# An antibody Fv against a DUF481 domain-containing protein

## The starting design

The starting design is an antibody Fv set against a DUF481 domain-containing protein from Ignavibacteria.

Target: MIAAGLGNTWVDNKNTRFKTDYSFTYSFQSDVVKNPFVKNNFPGLRFTYNFWHNLTASTDFESIFIADWNLDNSKDVRIDFYNALPIKISEVFSLKPSLQLLWRNEPSLTEIDLFGSNGTPAGTTVLTPLKKLDSLFSLTLVVKI

Starting design: VH: EVQLVQSGAEVKKPGASVKVSCKASGYSPADRYWYWVRQAPGQGLEWIGEIDTNYDEINFNEKFKSRATLTVDTSTSTAYLELSSLRSEDTAVYYCARDQYYGYWGQGTLVTVSS VL: DIQMTQSPSSLSASVGDRVTITCKASQNVDDQLAWFQQKPGKAPKGLIYSASTLQSGVPSRFSGSGSGTDFTLTISSLQPEDFATYYCQQNYILPDTFGQGTKVEIK

The predicted pose of the binder on its target:
Amino acid sequence: MIAAGLGNTWVDNKNTRFKTDYSFTYSFQSDVVKNPFVKNNFPGLRFTYNFWHNLTASTDFESIFIADWNLDNSKDVRIDFYNALPIKISEVFSLKPSLQLLWRNEPSLTEIDLFGSNGTPAGTTVLTPLKKLDSLFSLTLVVKI
Amino acid sequence: EVQLVQSGAEVKKPGASVKVSCKASGYSPADRYWYWVRQAPGQGLEWIGEIDTNYDEINFNEKFKSRATLTVDTSTSTAYLELSSLRSEDTAVYYCARDQYYGYWGQGTLVTVSS
Amino acid sequence: DIQMTQSPSSLSASVGDRVTITCKASQNVDDQLAWFQQKPGKAPKGLIYSASTLQSGVPSRFSGSGSGTDFTLTISSLQPEDFATYYCQQNYILPDTFGQGTKVEIK
């Protein structure tokens, strides 16, 4: 993805940082299964926010939101929403529980086999969409040497 | 219950460099920042810079940015301020401080710059 | 940079007096205002952070108030050990800046 745009910083102090970015994009997409109804390369618009807030001396909150809109397909909207809670435990160790949500209004397709009326494989496949929402919870241990 | 112990007084000539150390005895989860502040004789307090140890982020007062270096040795819990190209107006007591709200201060290090 | 201006620059008071020191920021610092006490030949000592929160071990006769640009440190009944110079400090927008100090002397 290639992007160019404008940003604005709304809050920038010791305890809170909040920034938004608005970009024109050009995306390069490679699917496992080609979809003849979707272009693999397309122009788009991207909105991003970055939010950071200090909760305690040892604990912060960070949130990153990215929304991409495909200008060649107005139904193709993609969201990446990341939230984390960095926690300092010692001079050397930190923990970073995080949750990332990936959403696509039009998910990529995958192949499945068709079966004949007698239950045997027909030798052909059909395309079916992947899930719209993917979630990933992580607990990261950071070691500072 | 952190104690900060700084290195001893120094006398320097103009153009030299000085390196002041600050050693912490113990650790608290609230020990986030290392701060450096100075005080010229008979004057108020002036912030030099800081290290946010949660991100290893260093910030300087623009006045010192070209001449100051801040470092931390985590194995010895010791922070260092190095100030180069010293001038007579750099004569001051140099303090380190710790935690998010300046809760712990070192005893101060007198640096005298005289020809 | 945010300029911190204290009033008065010095004052004389007797033991038992109520003492009030004000601090004005040149722009909004929300509640990110601290107060420090410094005695001659000693390092500063934290008294108040976040405008009104006492540092650990600080006597309850010290109190802070205010938000935005106008802040006040109050000593409700001055004690012999309270004769010192007091500084306000903002830690909201870099660089951190201190007031010029207020010297509290024996009358």
């Amino acid at each position: 993805m290639i992007a160019a745009g404008l940003g604005n910083t709304w809050v920038d102090n010791k305890n809170t940082r909040f920034k938004t970015d608005y970009s024109f994009t050009y995306s390069f997409q490679s699917d496992v299964v080609k979809n003849p109804f979707v272009k693999n390369n397309f122009p788009g618009l991207r909105f991003t926010y970055n939010f950071w807030h200090n909760l305690t001396a040892s604990t912060d909150f960070e949130s990153i939101f990215i929304a991409d809109w495909n200008l060649d397909n107005s139904k193709d909207v993609r969201i990446d929403f990341y939230n984390a809670l960095p926690i300092k435990i010692s001079e050397v160790f930190s923990l970073k529980p995080s949750l990332q949500l990936l959403w696509r209004n039009e998910p990529s397709l995958t192949e499945i086999d068709l079966f004949g009326s007698n239950g045997t494989p027909a030798g052909t496949t059909v395309l079916t969409p992947l899930k719209k929402l993917d979630s990933l919870f992580s607990l990261t241990l950071v070691v500072k040497i | 219950e952190v104690q900060l112990v700084q290195s001893g007084a120094e006398v320097k000539k103009p153009g030299a460099s000085v390196k002041v150390s600050c050693k912490a005895s113990g650790y608290s989860p609230a020990d986030r920042y290392w701060y450096w502040v100075r005080q010229a004789p008979g004057q108020g307090l002036e912030w030099i810079g800081e290290i946010d140890t949660n991100y290893d982020e260093i910030n300087f007062n623009e006045k010192f940015k070209s001449r100051a270096t801040l470092t931390v040795d985590t194995s010895t819990s010791t922070a260092y301020l190095e100030l180069s190209s010293l001038r007579s107006e750099d004569t001051a007591v140099y303090y380190c401080a710790r935690d998010q709200y300046y809760g712990y201060w070192g005893q101060g290090t007198l640096v005298t710059v005289s020809s | 940079d945010i300029q911190m201006t204290q009033s008065p620059s010095s004052l004389s008071a007797s033991v038992g007096d109520r003492v009030t020191i004000t601090c004005k920021a040149s722009q909004n610092v929300d509640d990110q205002l601290a107060w420090f006490q410094q005695k001659p030949g000693k390092a500063p000592k934290g008294l108040i952070y976040s405008a009104s929160t006492l540092q650990s071990g600080v006597p309850s006769r010290f109190s802070g108030s205010g938000s935005g640009t106008d802040f006040t440190l109050t000593i409700s009944s001055l004690q012999p050990e309270d004769f010192a110079t007091y500084y306000c400090q903002q830690n909201y927008i870099l660089p951190d800046t201190f007031g010029q100090g207020t010297k509290v002397e024996i009358k």

Numbering runs sequentially along each chain. Binder residues are marked HC (heavy chain) or LC (light chain), and unmarked residues belong to the target. Every structure and outcome here is a computer prediction, with no experiment behind it.

The heavy chain makes most of the contacts. HC Arg32 and HC Tyr55 meet Asp60, HC Gln100 rests against Asn54 and Ala57, and CDR-H2 reaches Lys88, Lys144 and Arg17. HC Tyr27 lies on Ser90 and Glu91. Both chains approach the stretch from Asn13 to Asn15, where HC Glu50 pairs with Lys14.

Each candidate is built on, and compared with, the best design so far, called the working design. Substitutions come in pairs, so neither can be judged alone.

## The heavy-chain loops and the rim

HC Y35D/T53E is predicted to be strongly deleterious. HC Tyr35 in CDR-H1 had hydrogen-bonded to Lys14, and the backbone of HC Thr53 in CDR-H2 to Lys88 and Lys144. Acids near lysines look attractive, but this candidate finds no reliable pose. Charge matching may not make up for altered shape and reach.

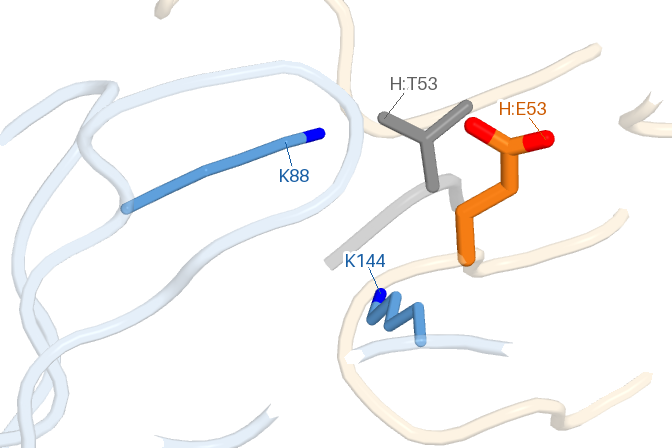
HC T53E near Lys88 and Lys144, with the old side chain gray, the new one orange and target residues blue. These views use one predicted model apiece and draw its polar contacts as dashes; a bond that most other predictions lack is treated as absent in the text.

HC P29M/E57L is computed to be highly unfavorable. HC Pro29 only grazed Ala57 and Ser58, and methionine finds no lasting contact. Leucine cannot keep the salt bridge from HC Glu57 to Arg17. The backbone of HC Asp31 bonds to Lys88, but HC Thr53 loses its bond there, and HC Arg32 and HC Gln100 lose theirs to Ala57. Removing a rigid proline may have shifted the loops.

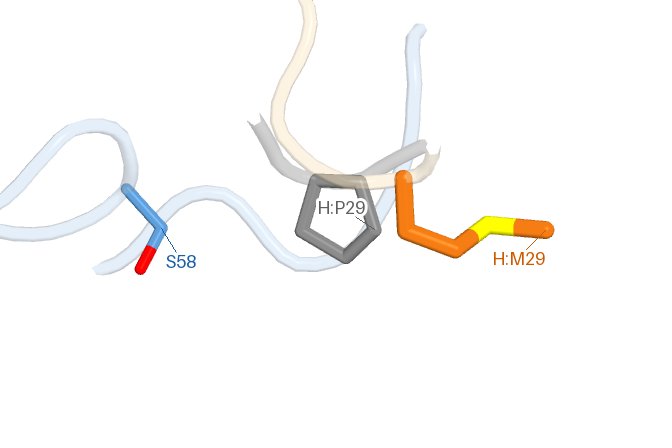
HC P29M near Ser58.

HC Y27I/LC I93T is also predicted to be strongly deleterious. Isoleucine loses the packing of HC Tyr27 on Ser90 and Glu91, while LC Thr93 in CDR-L3 merely brushes Asn13, as its predecessor did. A new salt bridge from LC Asp96 to Lys14 does not compensate.

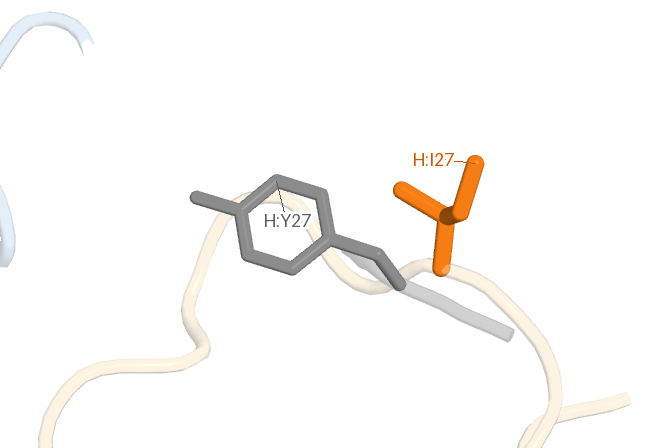
HC Y27I, with the old binder laid onto the new pose and no target residue close enough to draw.

HC Y27L/LC I93A is computed to be very unfavorable too. Neither new side chain holds a contact. LC Asp96 again pairs with Lys14, HC Asp31 replaces HC Thr53 in bonding to Lys88, and HC Arg32 loses its bond to Ala57. Together, these two candidates suggest that shorter aliphatic side chains cannot replace the ring at HC 27 in the starting pose.

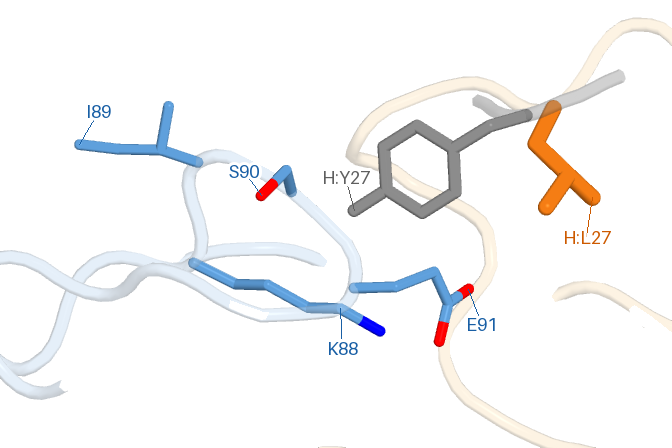
HC Y27L beside Lys88, Ile89, Ser90 and Glu91.

## Around Ala57 and Pro86

HC A30D/Q100N is predicted to be deleterious by a wide margin. HC Asp30 packs on Ala57, which alanine scarcely reached. HC Asn100 in CDR-H3 keeps its own packing there but loses glutamine's hydrogen bonds to Asn54 and the Ala57 backbone, plausibly because it is one methylene shorter. The Lys88 bond again passes from HC Thr53 to HC Asp31, and LC Asp96 pairs with Lys14.

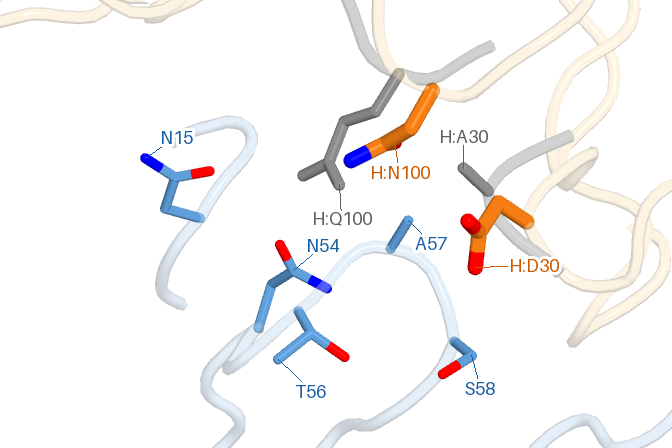
HC A30D/Q100N near Asn54, Thr56, Ala57 and Ser58.

HC Y33F/N54L is computed to be favorable and becomes the working design. HC Asn54 had bonded to the Ala57 backbone and packed on Lys88. Leucine instead packs across Pro86, Ile87 and Lys88, and HC Tyr55 now also lies on Pro86. A nonpolar side chain probably suits this patch, since even lysine offers a hydrocarbon stem.

Meanwhile, HC Phe33 gives up the tyrosine's packing on Lys14, and the hydrogen bonds from HC Tyr35 to Lys14 and HC Arg32 to Ala57 disappear. The light chain engages Lys14 through LC Leu94 packing and an LC Asp96 salt bridge. That bridge also appears in poor candidates, so it cannot be the whole explanation.

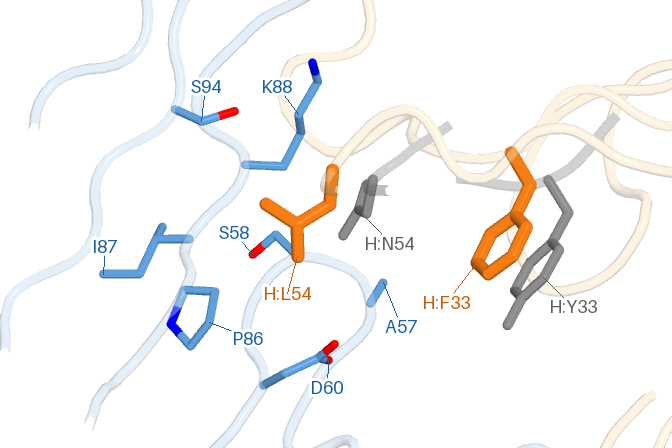
HC Y33F/N54L, with target residues including Ala57, Pro86, Ile87 and Lys88.

On this new background, HC A30D/Q100N is again predicted to be strongly deleterious, now with no dependable pose. HC Ala30 had only skimmed Ala57 and Ser58, whereas HC Gln100 bonded to Asn54 and packed on Ala57. The shorter amide, the added charge or both seem poorly tolerated in either setting.

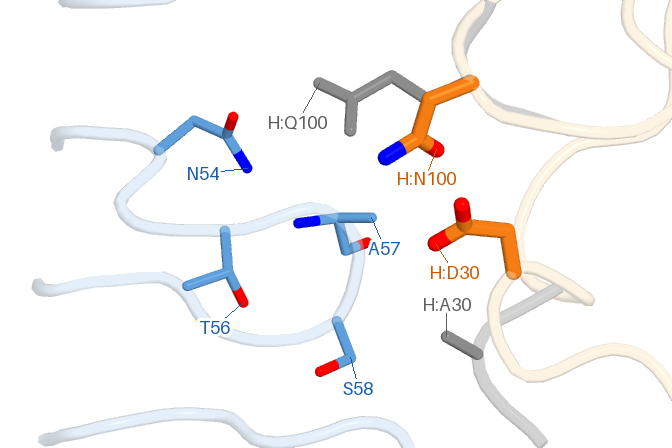
HC A30D/Q100N laid onto the earlier pose, near Asn54, Ala57 and Ser58.

## The Lys14 loop and the charged contacts

LC Q32E/I93Y is predicted to be neutral, so the working design stays. Glutamate in CDR-L1 preserves glutamine's hydrogen bond to Asn15. LC Tyr93 packs on Asn13, where isoleucine made only glancing contact, and framework HC Ser77 regains a bond to Glu91. Added contacts need not improve a design.

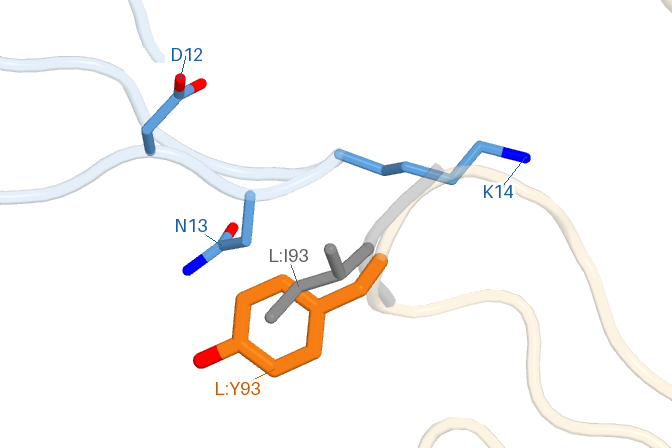
LC I93Y beside Asp12, Asn13 and Lys14.

HC E50I/L54S is computed to be severely unfavorable, with no convincing placement. Isoleucine removes the charge that paired HC Glu50 with Lys14, and small, polar serine is unlikely to cover Pro86, Ile87 and Lys88 as leucine does. Either loss could be responsible.

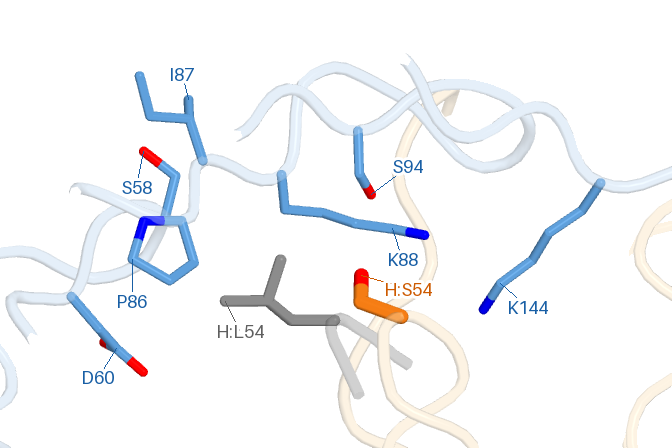
HC L54S laid onto the earlier pose, near Pro86, Ile87 and Lys88.

HC R32S/LC D96V is predicted to be highly deleterious and leaves the pose uncertain. It removes the charges behind two salt bridges, HC Arg32 to Asp60 and LC Asp96 to Lys14. These lie on different chains and may help fix the Fv's orientation.

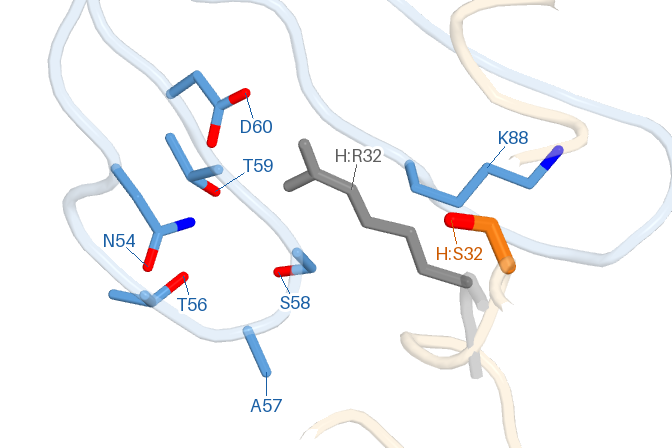
HC R32S laid onto the earlier pose, near Ala57, Ser58 and Asp60.

HC T53R/LC I93K is computed to be very unfavorable, again without a settled pose. HC Thr53 bonded through its backbone to Lys88 and Lys144, while LC Ile93 lay at the edge of Asp12, Asn13 and Lys14. Repulsion from the lysines is possible. However, glutamate at HC 53 also belongs to a poor candidate, so that position may simply suit a compact, uncharged residue.

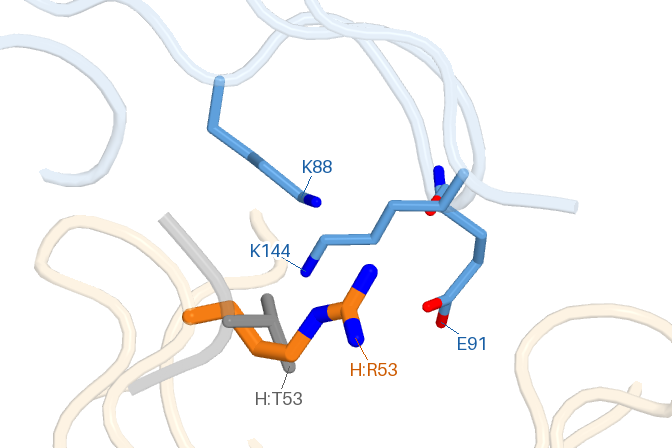
HC T53R laid onto the earlier pose, near Lys88, Glu91 and Lys144.

HC Y55W/R98S is predicted to be strongly deleterious, and no trustworthy pose emerges. HC Tyr55 had hydrogen-bonded to Trp52 and Asp60 while packing on Asp60 and Pro86. Tryptophan is bulkier and lacks the hydroxyl. Serine also removes the working design's salt bridge from HC Arg98 in CDR-H3 to Glu91.

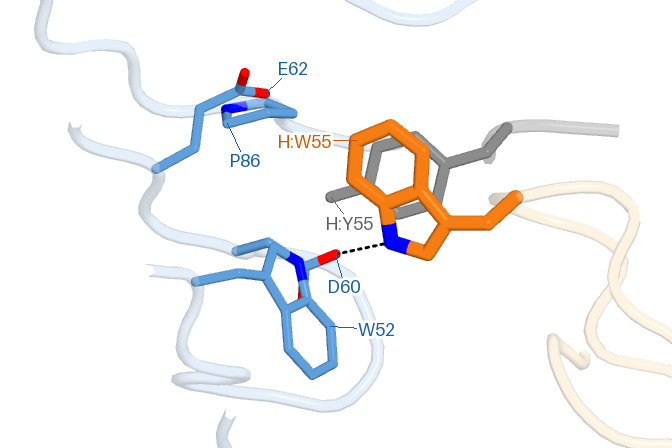
HC Y55W among Trp52, Asp60, Glu62 and Pro86.

HC P29V/R32E is computed to be unfavorable by a large margin, with its placement unresolved. HC Pro29 only lightly touched Lys88, Ile89 and Ser90, though it may shape CDR-H1. The likelier problem is that an acid replaces the arginine paired with Asp60, inviting repulsion.

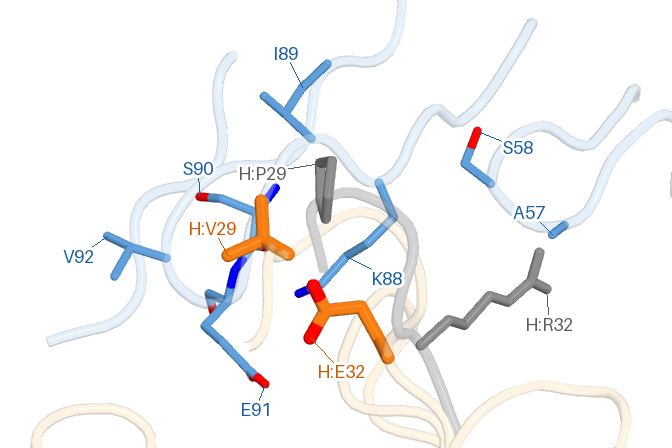
HC P29V/R32E laid onto the earlier pose, near Ala57, Ser58, Lys88 and Ser90.

HC Y35I/LC Y92H is predicted to be deleterious, though less drastically. HC Tyr35 was by now only brushing Lys14, and isoleucine makes no stable contact. LC His92 retains the packing on Asn13 and the backbone bond to Lys14, but loses tyrosine's hydrogen bond to Asn13. The smaller ring may fall short of that partner.

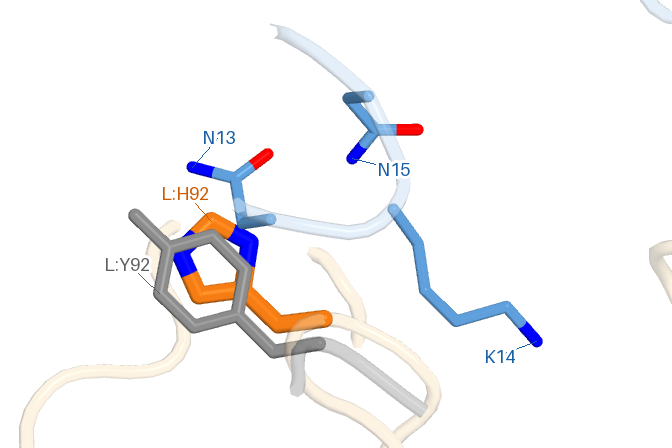
LC Y92H beside Asn13, Lys14 and Asn15.

HC R32I/LC D96E is computed to be highly unfavorable and yields no secure pose. Glutamate keeps the charge that LC Asp96 offered Lys14, although it is longer. Isoleucine has nothing with which to pair with Asp60, which again points to HC Arg32 without isolating it.

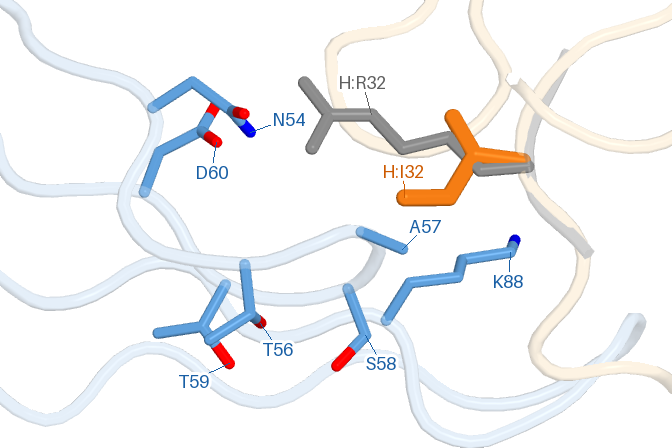
HC R32I laid onto the earlier pose, near Ala57, Ser58 and Asp60.

## CDR-H1 and the third loops

HC D31T/LC L94F is predicted to be beneficial and is carried forward. HC Asp31 only grazed Lys88, and threonine grazes both Lys88 and Glu91. LC Phe94 packs on Lys14, as leucine did, so the contacts do not explain the gain. The ring may cover the lysine's stem better, or removing an acid near Glu91 may help.

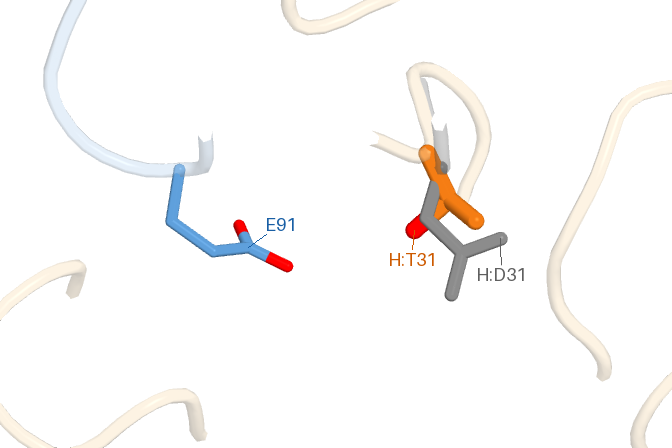
HC D31T near Glu91.

HC R32E/R98K is computed to be strongly unfavorable, with no reliable pose. Lysine keeps the charge that HC Arg98 offered Glu91 but lacks its broad guanidinium group. Glutamate reverses the charge facing Asp60. Every candidate that replaces HC Arg32 fares badly, whatever the accompanying substitution.

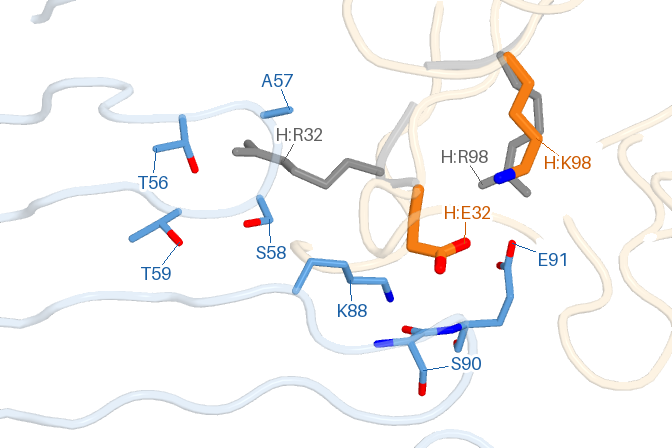
HC R32E/R98K laid onto the earlier pose, near Ala57, Ser58, Lys88 and Glu91.

## What the target wants from a binder

The best design carries HC D31T/Y33F/N54L and LC L94F. It is computed to be favorable relative to the start, and its interface is predicted with confidence.

Final design: VH: EVQLVQSGAEVKKPGASVKVSCKASGYSPATRFWYWVRQAPGQGLEWIGEIDTLYDEINFNEKFKSRATLTVDTSTSTAYLELSSLRSEDTAVYYCARDQYYGYWGQGTLVTVSS VL: DIQMTQSPSSLSASVGDRVTITCKASQNVDDQLAWFQQKPGKAPKGLIYSASTLQSGVPSRFSGSGSGTDFTLTISSLQPEDFATYYCQQNYIFPDTFGQGTKVEIK

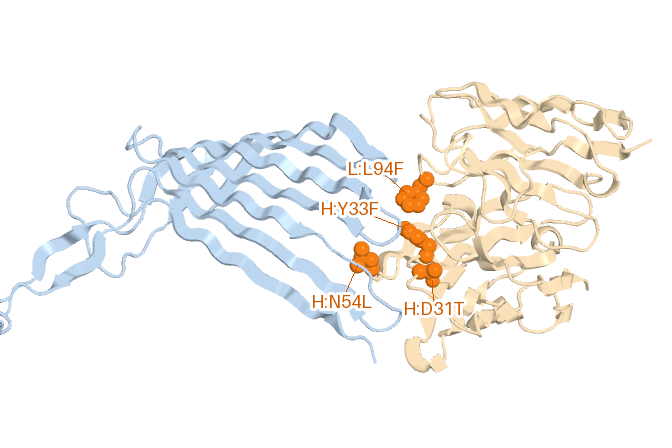
The final complex, with the target pale blue, the binder pale orange and side chains that differ from the start as orange spheres.

The predictions favor complementary charges across the site: HC Arg32 for Asp60, HC Arg98 for Glu91, and HC Glu50 and LC Asp96 for Lys14. HC Asp56 also pairs with Lys144, though it is never varied. The evidence is most consistent for arginine at HC 32.

They also favor nonpolar packing, with leucine at HC 54 over Pro86, Ile87 and Lys88, and phenylalanine at LC 94 against Lys14. Hydrogen-bonding positions appear to need the right reach: tyrosine at HC 55 for Trp52 and Asp60, glutamine at HC 100 for Asn54 and Ala57, and tyrosine at LC 92 for Asn13. Compact HC Thr53 presents its backbone to Lys88 and Lys144, while LC 32 reaches Asn15 with either glutamine or glutamate.

The predictions argue against removing or reversing the paired charges, shortening those hydrogen-bonding side chains, placing a long charged residue at HC 53, or replacing HC Pro29 or HC Tyr27. Each of these lessons is inferred from paired substitutions.